Biochemist: The target is mouse 5-formyltetrahydrofolate cyclo-ligase: AAVTVNSAKRGLRAELKQRLRALSAEERLRQSLLLTQKVIAHNQYQNSKRISIFLSMQDEVETEVIIKDIFKQGKICFIPRYQFQSNHMDMVRLTSSEEIALLPKTSWNIHQPGEGDVREEALSTGGLDLIFLPGLGFDKDGNRLGRGKGYYDTYLKRCVQHQEVKPYTMALAFKEQICPQIPVDEHDMKVDEVLYEDSPAS

The starting binder is a nanobody: EVQLVESGGGVVQPGGSLRLSCAASGFTFSDSPTAWYRQAAGIERELIASINDDGNTEYVDSVKGRFTISRDNSENTMYLQMNSLRAEDTGLYYCARAEEPGFDELYWGQGTLVTVSS

Computed backbone of the complex, before any changes:
Amino acid sequence: AAVTVNSAKRGLRAELKQRLRALSAEERLRQSLLLTQKVIAHNQYQNSKRISIFLSMQDEVETEVIIKDIFKQGKICFIPRYQFQSNHMDMVRLTSSEEIALLPKTSWNIHQPGEGDVREEALSTGGLDLIFLPGLGFDKDGNRLGRGKGYYDTYLKRCVQHQEVKPYTMALAFKEQICPQIPVDEHDMKVDEVLYEDSPAS
Amino acid sequence: EVQLVESGGGVVQPGGSLRLSCAASGFTFSDSPTAWYRQAAGIERELIASINDDGNTEYVDSVKGRFTISRDNSENTMYLQMNSLRAEDTGLYYCARAEEPGFDELYWGQGTLVTVSS
Repeated sequence: AAVTVNSAKRGLRAELKQRLRALSAEERLRQSLLLTQKVIAHNQYQNSKRISIFLSMQDEVETEVIIKDIFKQGKICFIPRYQFQSNHMDMVRLTSSEEIALLPKTSWNIHQPGEGDVREEALSTGGLDLIFLPGLGFDKDGNRLGRGKGYYDTYLKRCVQHQEVKPYTMALAFKEQICPQIPVDEHDMKVDEVLYEDSPAS
Repeated sequence: EVQLVESGGGVVQPGGSLRLSCAASGFTFSDSPTAWYRQAAGIERELIASINDDGNTEYVDSVKGRFTISRDNSENTMYLQMNSLRAEDTGLYYCARAEEPGFDELYWGQGTLVTVSS
């Protein structure tokens, strides 16, 4: 059963990466801007003070404009700091959108503060109201297929253990990432909402 | 078609050195992060070092200070210089296209065997 689920996940990841490679840069930008508008108008976003958001890889919805709006609205922004050797990550404070370009770039081409850079960590300083999640694929039930190491599943479990009020989880997806059904096992965590081009308005 | 071909493995005494090579084709090497993995008998393949297109590197603790990953974009080749080899470094070494944190097993080379024995 677990081996069968992992094989289905591996096959679906390959298919989804092919779909994503087929998207032009223009189409990726068009959908990212449309999703940005949906986020800014969303009640959960508007009411959230402490927000974590990913710094987009090439095949992810672009988050730059959302990050700028987080700072424009006076909200507190946290970004992932991934560990190289494990599936552990922290959400660490970002002080401005301009700071991103000054952060070290990992061997995965992701900007993040270095290991010795002491920063406010979200769970130790009050938790999170809203978490934006990436992924390779999603279904309409809120199941998410990640890249394989379980960084976000592990982090979400920590959030539930540390916070009295669970953070709202919102995935940002290109419409090509929406699948009829995502294979899941008992360790996978659902997201509360998946935003994509055709998703209902909030 | 993506192809990755490892070479340079062999038998070496503890404390010795080897240099592994990974010849890449079928993708834009100069734009892609790449990585070395190793697999000892009975253990899952593990990431040991990676390098991105800007030359930023990361290593697992067990090889840090002993192994050096590098690349030559003009020859589409990645290298792993292995110094101060130990018996626990014995295994099959793979190069891979490494695009994302914690991803993934889609594009592997054939592997090159390193045996560290006295």

Where do they meet?

Structural biologist: Mostly at target loops carrying Met57, Phe84, Lys105 to Ile110, and Arg147 to Lys149, along with helical Arg13, Lys17 and Tyr151. Numbering is sequential along each chain, with no antibody scheme. However plausible, all structures and binding effects here are computed, not measured.

Biochemist: What do N52S in CDR2 and E100T in CDR3 do?

Structural biologist: Predicted binding is about unchanged, so the start remains the parent sequence. Ser52 keeps Asn52's hydrogen bond to target Asn109. Thr100 trades salt bridges with target Lys17 and Arg147 for a hydrogen bond to Trp108, so gains and losses may cancel.

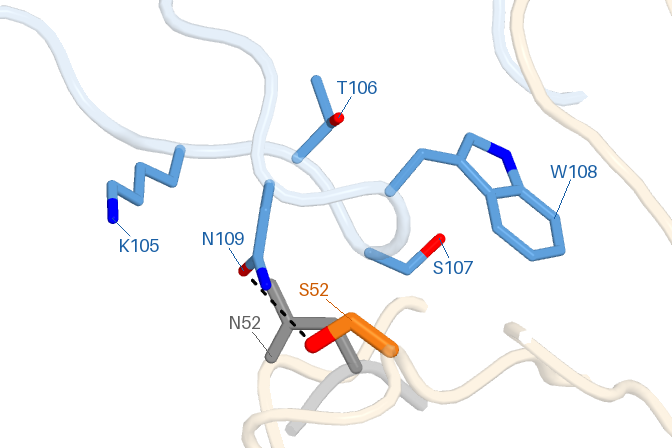
N52S is shown with the old side chain gray, the new one orange, and target Lys105 to Asn109 blue. Dashes in these pictures mark polar contacts in a single prediction; the text goes by what most predictions agree on, which may be fewer bonds.

Biochemist: And E100D with F103G, both in CDR3?

Structural biologist: The modelled interface improves, and this variant becomes the parent sequence. The shorter Asp100 keeps both salt bridges and adds a backbone hydrogen bond to target Trp108. Gly103 gives up packing against target Arg13, Lys17 and Leu136, but binder Asp104 now pairs with Arg13. Acids may suit this basic patch better than a ring.

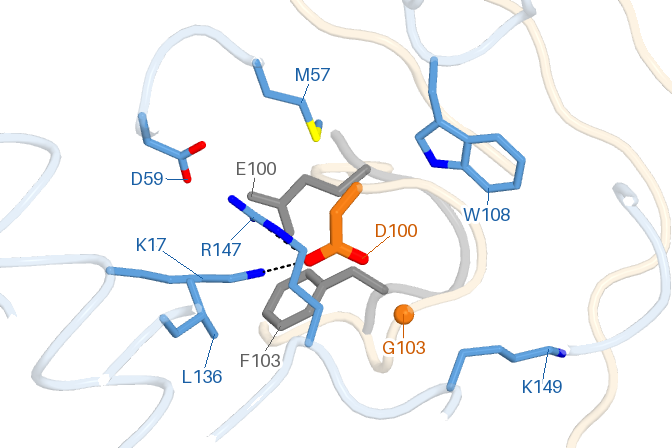
E100D and F103G appear with target Lys17, Trp108, Leu136 and Arg147.

Biochemist: What about P33D in CDR1 with E58Y in CDR2?

Structural biologist: This variant is predicted to bind far more weakly, with no reliable pose. Pro33 lay against target Trp108, while Glu58 hydrogen-bonded to target Ser107 through both its backbone and side chain. Disturbing either could be costly.

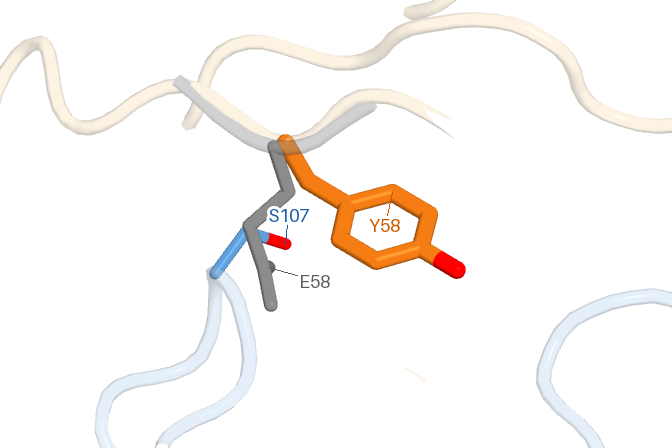
E58Y is shown near target Ser107, with the old binder laid onto the new pose.

Biochemist: How do D53S and E58R in CDR2 fare with G102I in CDR3?

Structural biologist: The modelled interface deteriorates sharply. Asp53 and Glu58 had hydrogen-bonded to target Asn109 and Ser107 respectively, while Gly102 made little contact. The new placement is too uncertain to explain the loss.

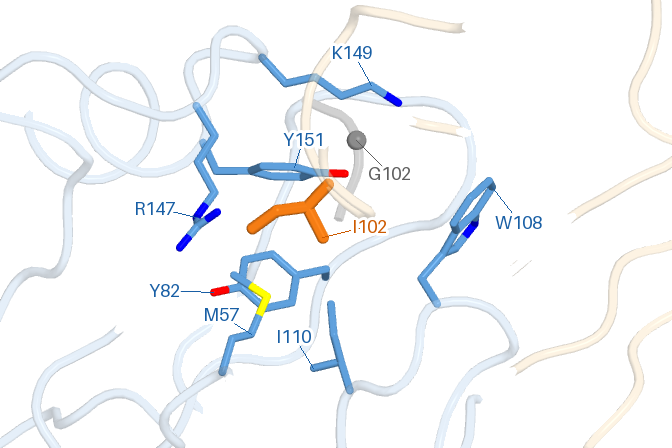
G102I appears with target Met57, Tyr82, Ile110 and Tyr151.

Biochemist: And A98F, P101I and L106E, all in CDR3?

Structural biologist: Predicted binding is much weaker. Phe98 only grazes target Trp108, where alanine packed, and Glu106 loses leucine's contacts with target Ala14 and Lys17. Ile101 keeps proline's partners, so the other edits are likelier causes, though neither is isolated.

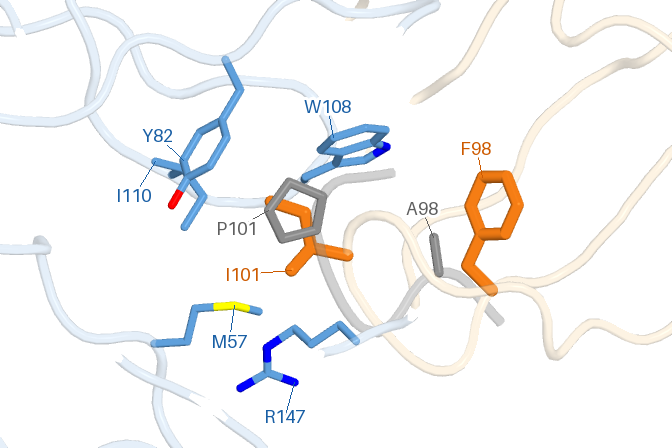
P101I and A98F are drawn with target Met57, Trp108 and Ile110.

Biochemist: What comes of D53N, P101T and G102F?

Structural biologist: The modelled interface improves slightly, and all three carry forward. Asn53 still bonds to target Asn109, while Thr101 retains only Met57 among proline's target partners. Phe102 nestles among target Met57, Tyr82, Ile110, Arg147, Lys149 and Tyr151. Filling that pocket of rings and hydrocarbon segments plausibly outweighs the lost packing.

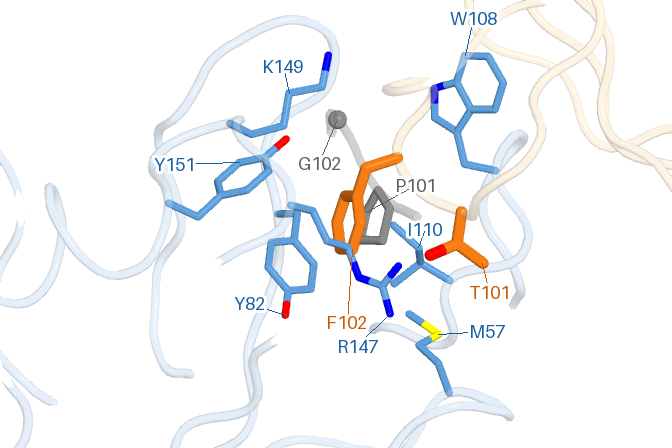
G102F and P101T appear with target Met57, Tyr82, Ile110 and Tyr151.

Biochemist: What about N53D with T101V?

Structural biologist: The variant is predicted to bind more weakly. Asp53 keeps the bond to target Asn109, and Val101 adds contact with target Arg147, so their own contacts don't explain it. Elsewhere, binder Asn52 loses a backbone hydrogen bond to target Ser107.

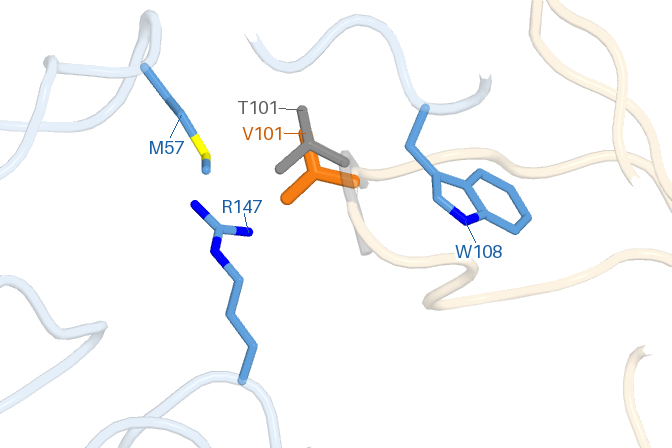
T101V is shown with target Met57, Trp108 and Arg147.

Biochemist: And E58I with G103Y?

Structural biologist: The modelled interface deteriorates greatly, leaving no trustworthy pose. Isoleucine cannot reproduce glutamate's hydrogen bonds to target Ser107, and tyrosine adds bulk where glycine hardly met the target. Either could be responsible.

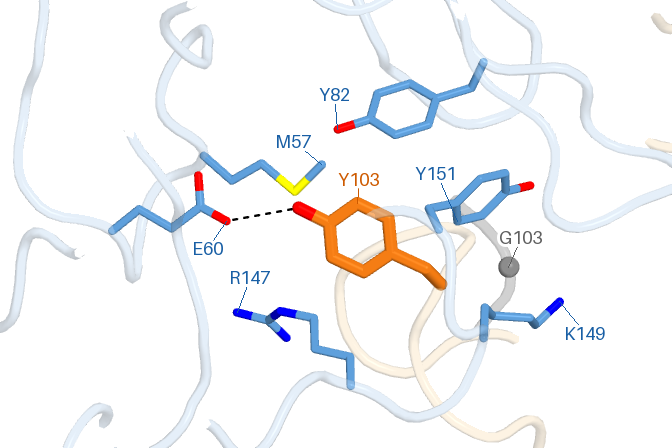
G103Y appears with target Met57, Tyr82 and Tyr151, the old binder overlaid on the new pose.

Biochemist: How does P33I do with T101V?

Structural biologist: It is predicted to bind slightly more tightly, becoming the parent sequence. Ile33 extends proline's packing from target Trp108 to Asn109, and Val101 again touches target Met57 and Arg147. Since T101V also appeared in a losing variant, its companion edit probably makes the difference.

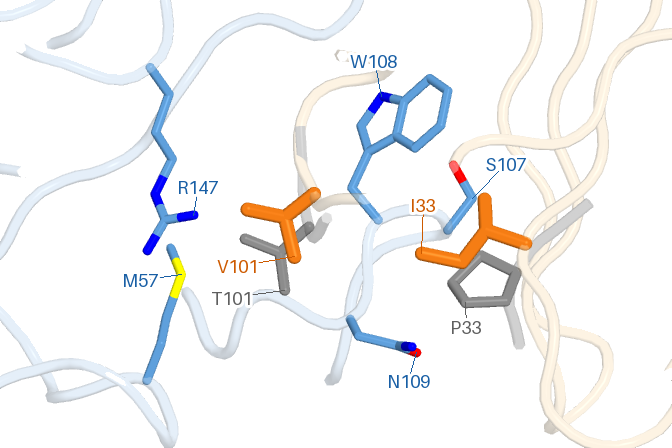
T101V and P33I are drawn with target Met57, Trp108, Asn109 and Arg147.

Biochemist: What do N52I and G103W do?

Structural biologist: Predicted binding weakens greatly, and the binder cannot be placed reliably. Asn52 hydrogen-bonded to target Asn109 and the Thr106 backbone, which isoleucine's side chain cannot do. Tryptophan may also crowd CDR3.

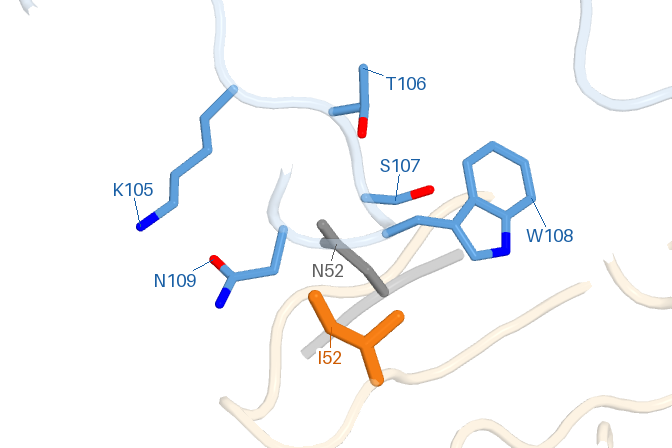
N52I appears beside target Lys105 to Asn109.

Biochemist: And D100E with G103F, restoring two starting residues?

Structural biologist: The modelled interface deteriorates. Glu100 loses the salt bridges to target Lys17 and Arg147. Phe103 enters the pocket, while binder Phe102 loses target Met57 and Tyr82, suggesting that the neighbouring rings compete.

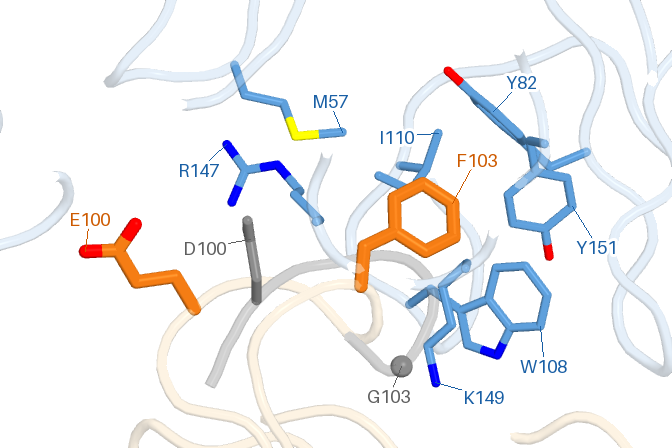
G103F and D100E appear with target Met57, Tyr82 and Arg147, the old binder laid onto the new pose.

Biochemist: What about I33W with N52L?

Structural biologist: This variant is predicted to bind far more weakly, without a dependable pose. Leucine removes Asn52's hydrogen-bonding amide, and tryptophan may be too large for Ile33's place against target Trp108.

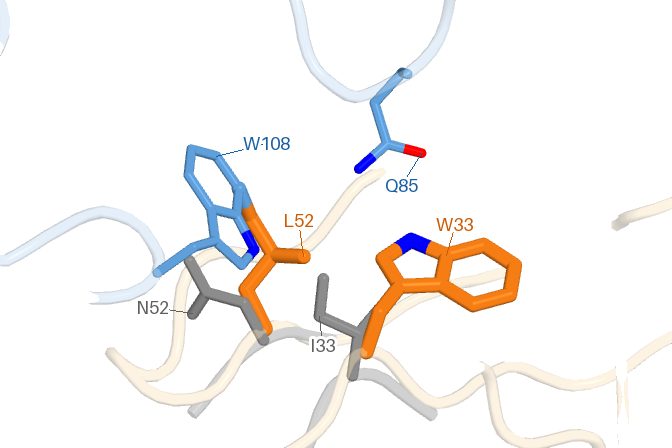
N52L and I33W appear with target Gln85 and Trp108, the old binder superimposed on the new pose.

Biochemist: And E99D with G103F in CDR3?

Structural biologist: The modelled interface holds about level, so the parent sequence stays. Neither acid at binder position 99 makes much contact here. Phe103 gains packing against target Phe84, Trp108, Lys149 and Tyr151, but binder Ser50, Glu58 and Val60 lose Phe84, perhaps offsetting that.

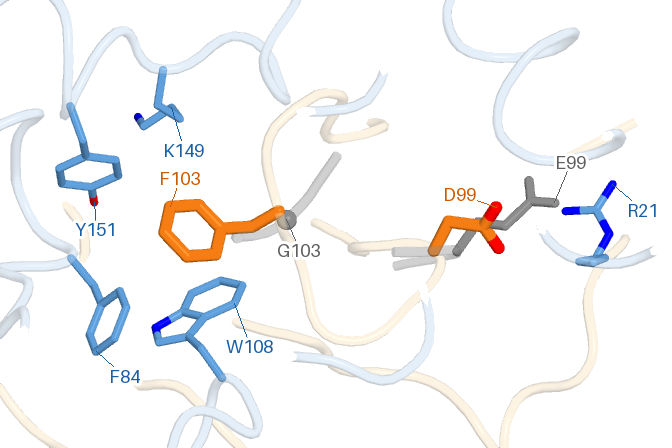
G103F and E99D are shown with target Arg21, Phe84, Trp108 and Tyr151.

Biochemist: How does E58R fare with D104Y in CDR3?

Structural biologist: Predicted binding is far weaker. Arg58 gains a salt bridge to target Glu115 but forfeits the hydrogen bonds to Ser107. Tyr104 rests on target Gly148, removing an acid from near Lys17, Arg147 and Lys149. Both losses may matter.

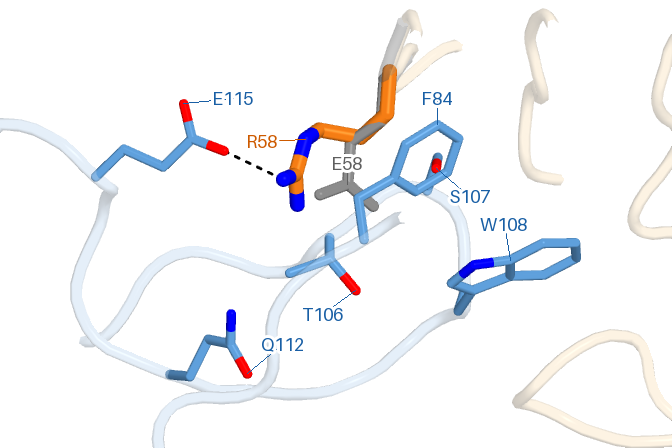
E58R appears with target Phe84, Ser107 and Glu115.

Biochemist: What about F29I in CDR1 with N56I in CDR2?

Structural biologist: The modelled interface improves slightly, giving a new parent sequence. Binder position 29 makes no lasting target contact either way. Ile56 exchanges a hydrogen bond to target Lys105's backbone for packing along Lys105, Thr106 and Ser107, the likelier source of the gain.

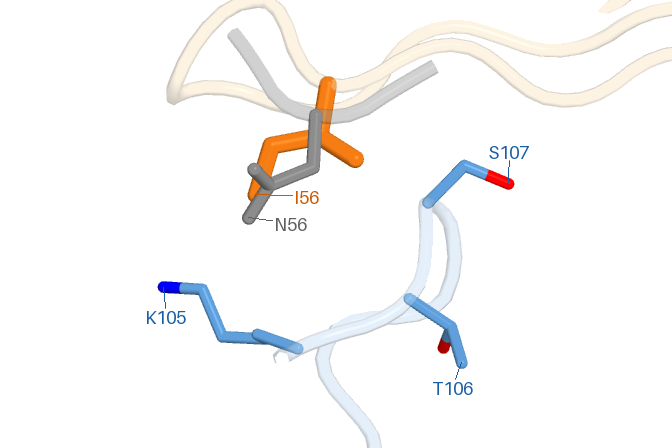
N56I is drawn with target Lys105, Thr106 and Ser107.

Biochemist: And I56N with V101P?

Structural biologist: That variant is predicted to bind more weakly. Asn56 merely brushes the stretch isoleucine covered. Pro101 swaps target Ile110 for Met57 and adds a backbone hydrogen bond to Lys149, but binder Asp104 and Glu105 lose their salt bridges to target Arg13 and Lys17.

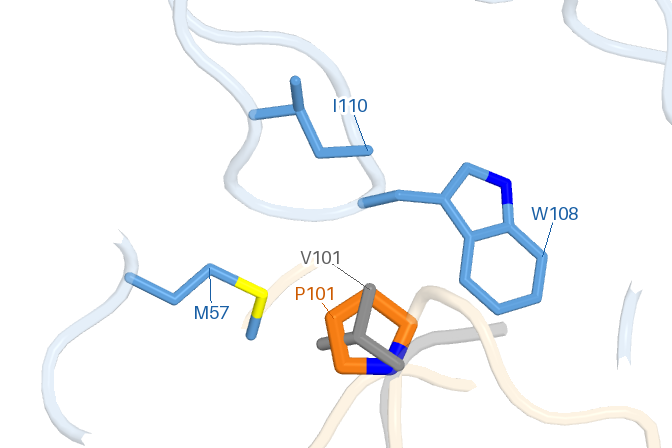
V101P appears with target Met57, Trp108 and Ile110.

Biochemist: What happens with E58R and V101P?

Structural biologist: The modelled interface deteriorates. Arg58 again trades hydrogen bonds with target Ser107 for a bridge to Glu115. Pro101 again bonds to target Lys149 while the bridges to Arg13 and Lys17 disappear, hinting that proline repositions this version of CDR3.

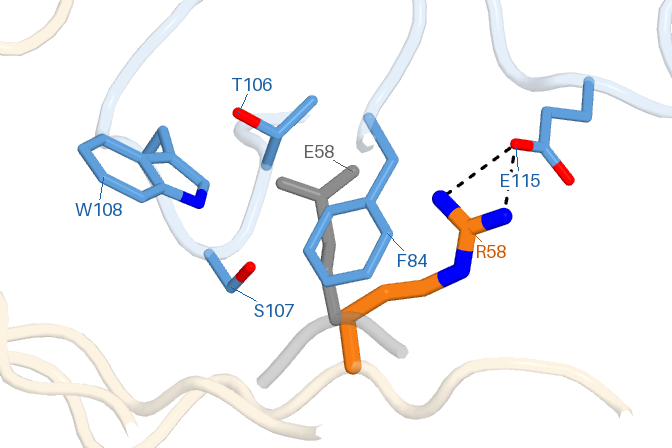
E58R is shown with target Phe84, Thr106, Ser107 and Glu115.

Biochemist: Which design is best overall?

Structural biologist: The variant that added F29I and N56I. Relative to the start, it also carries P33I, D53N, E100D, P101V, G102F and F103G. It is predicted to bind far more tightly than the start, with moderate confidence in its modelled interface.

Its sequence is: EVQLVESGGGVVQPGGSLRLSCAASGFTISDSITAWYRQAAGIERELIASINNDGITEYVDSVKGRFTISRDNSENTMYLQMNSLRAEDTGLYYCARAEDVFGDELYWGQGTLVTVSS

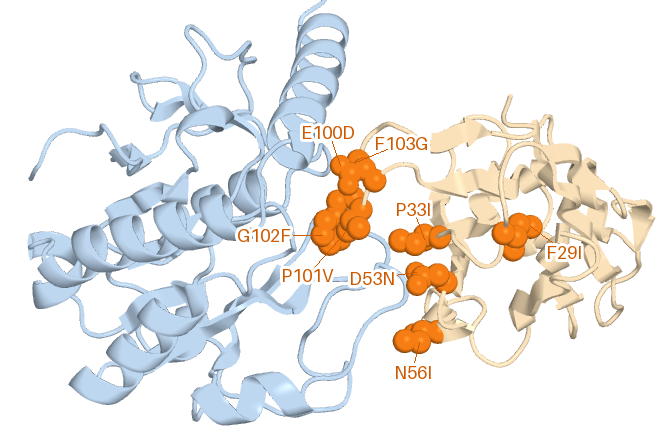
The whole complex shows the target pale blue, the binder pale orange, and side chains differing from the start as orange spheres.

Biochemist: So what does this target want from a binder?

Structural biologist: The predictions favor a CDR2 that hydrogen-bonds to the target loop from Thr106 to Asn109, through binder Ser50, Asn52, Asn53 and Glu58, with Ile56 packing alongside. They favor modest hydrophobic side chains around target Trp108, namely binder Ile33, Leu47, Ala98 and Val101, while binder Leu47 and Val60 cover target Phe84.

In CDR3, they favor one aromatic ring, Phe102, in the target's Met57, Tyr82 and Tyr151 pocket, with glycine sufficient at binder position 103. Acids at binder positions 100, 104 and 105 complement target Arg13, Lys17 and Arg147.

They disfavor replacing binder Glu58 or making binder position 52 hydrophobic, and adding bulk back at 103 brings no net gain. Because edits always came in groups, each of these preferences remains an inference.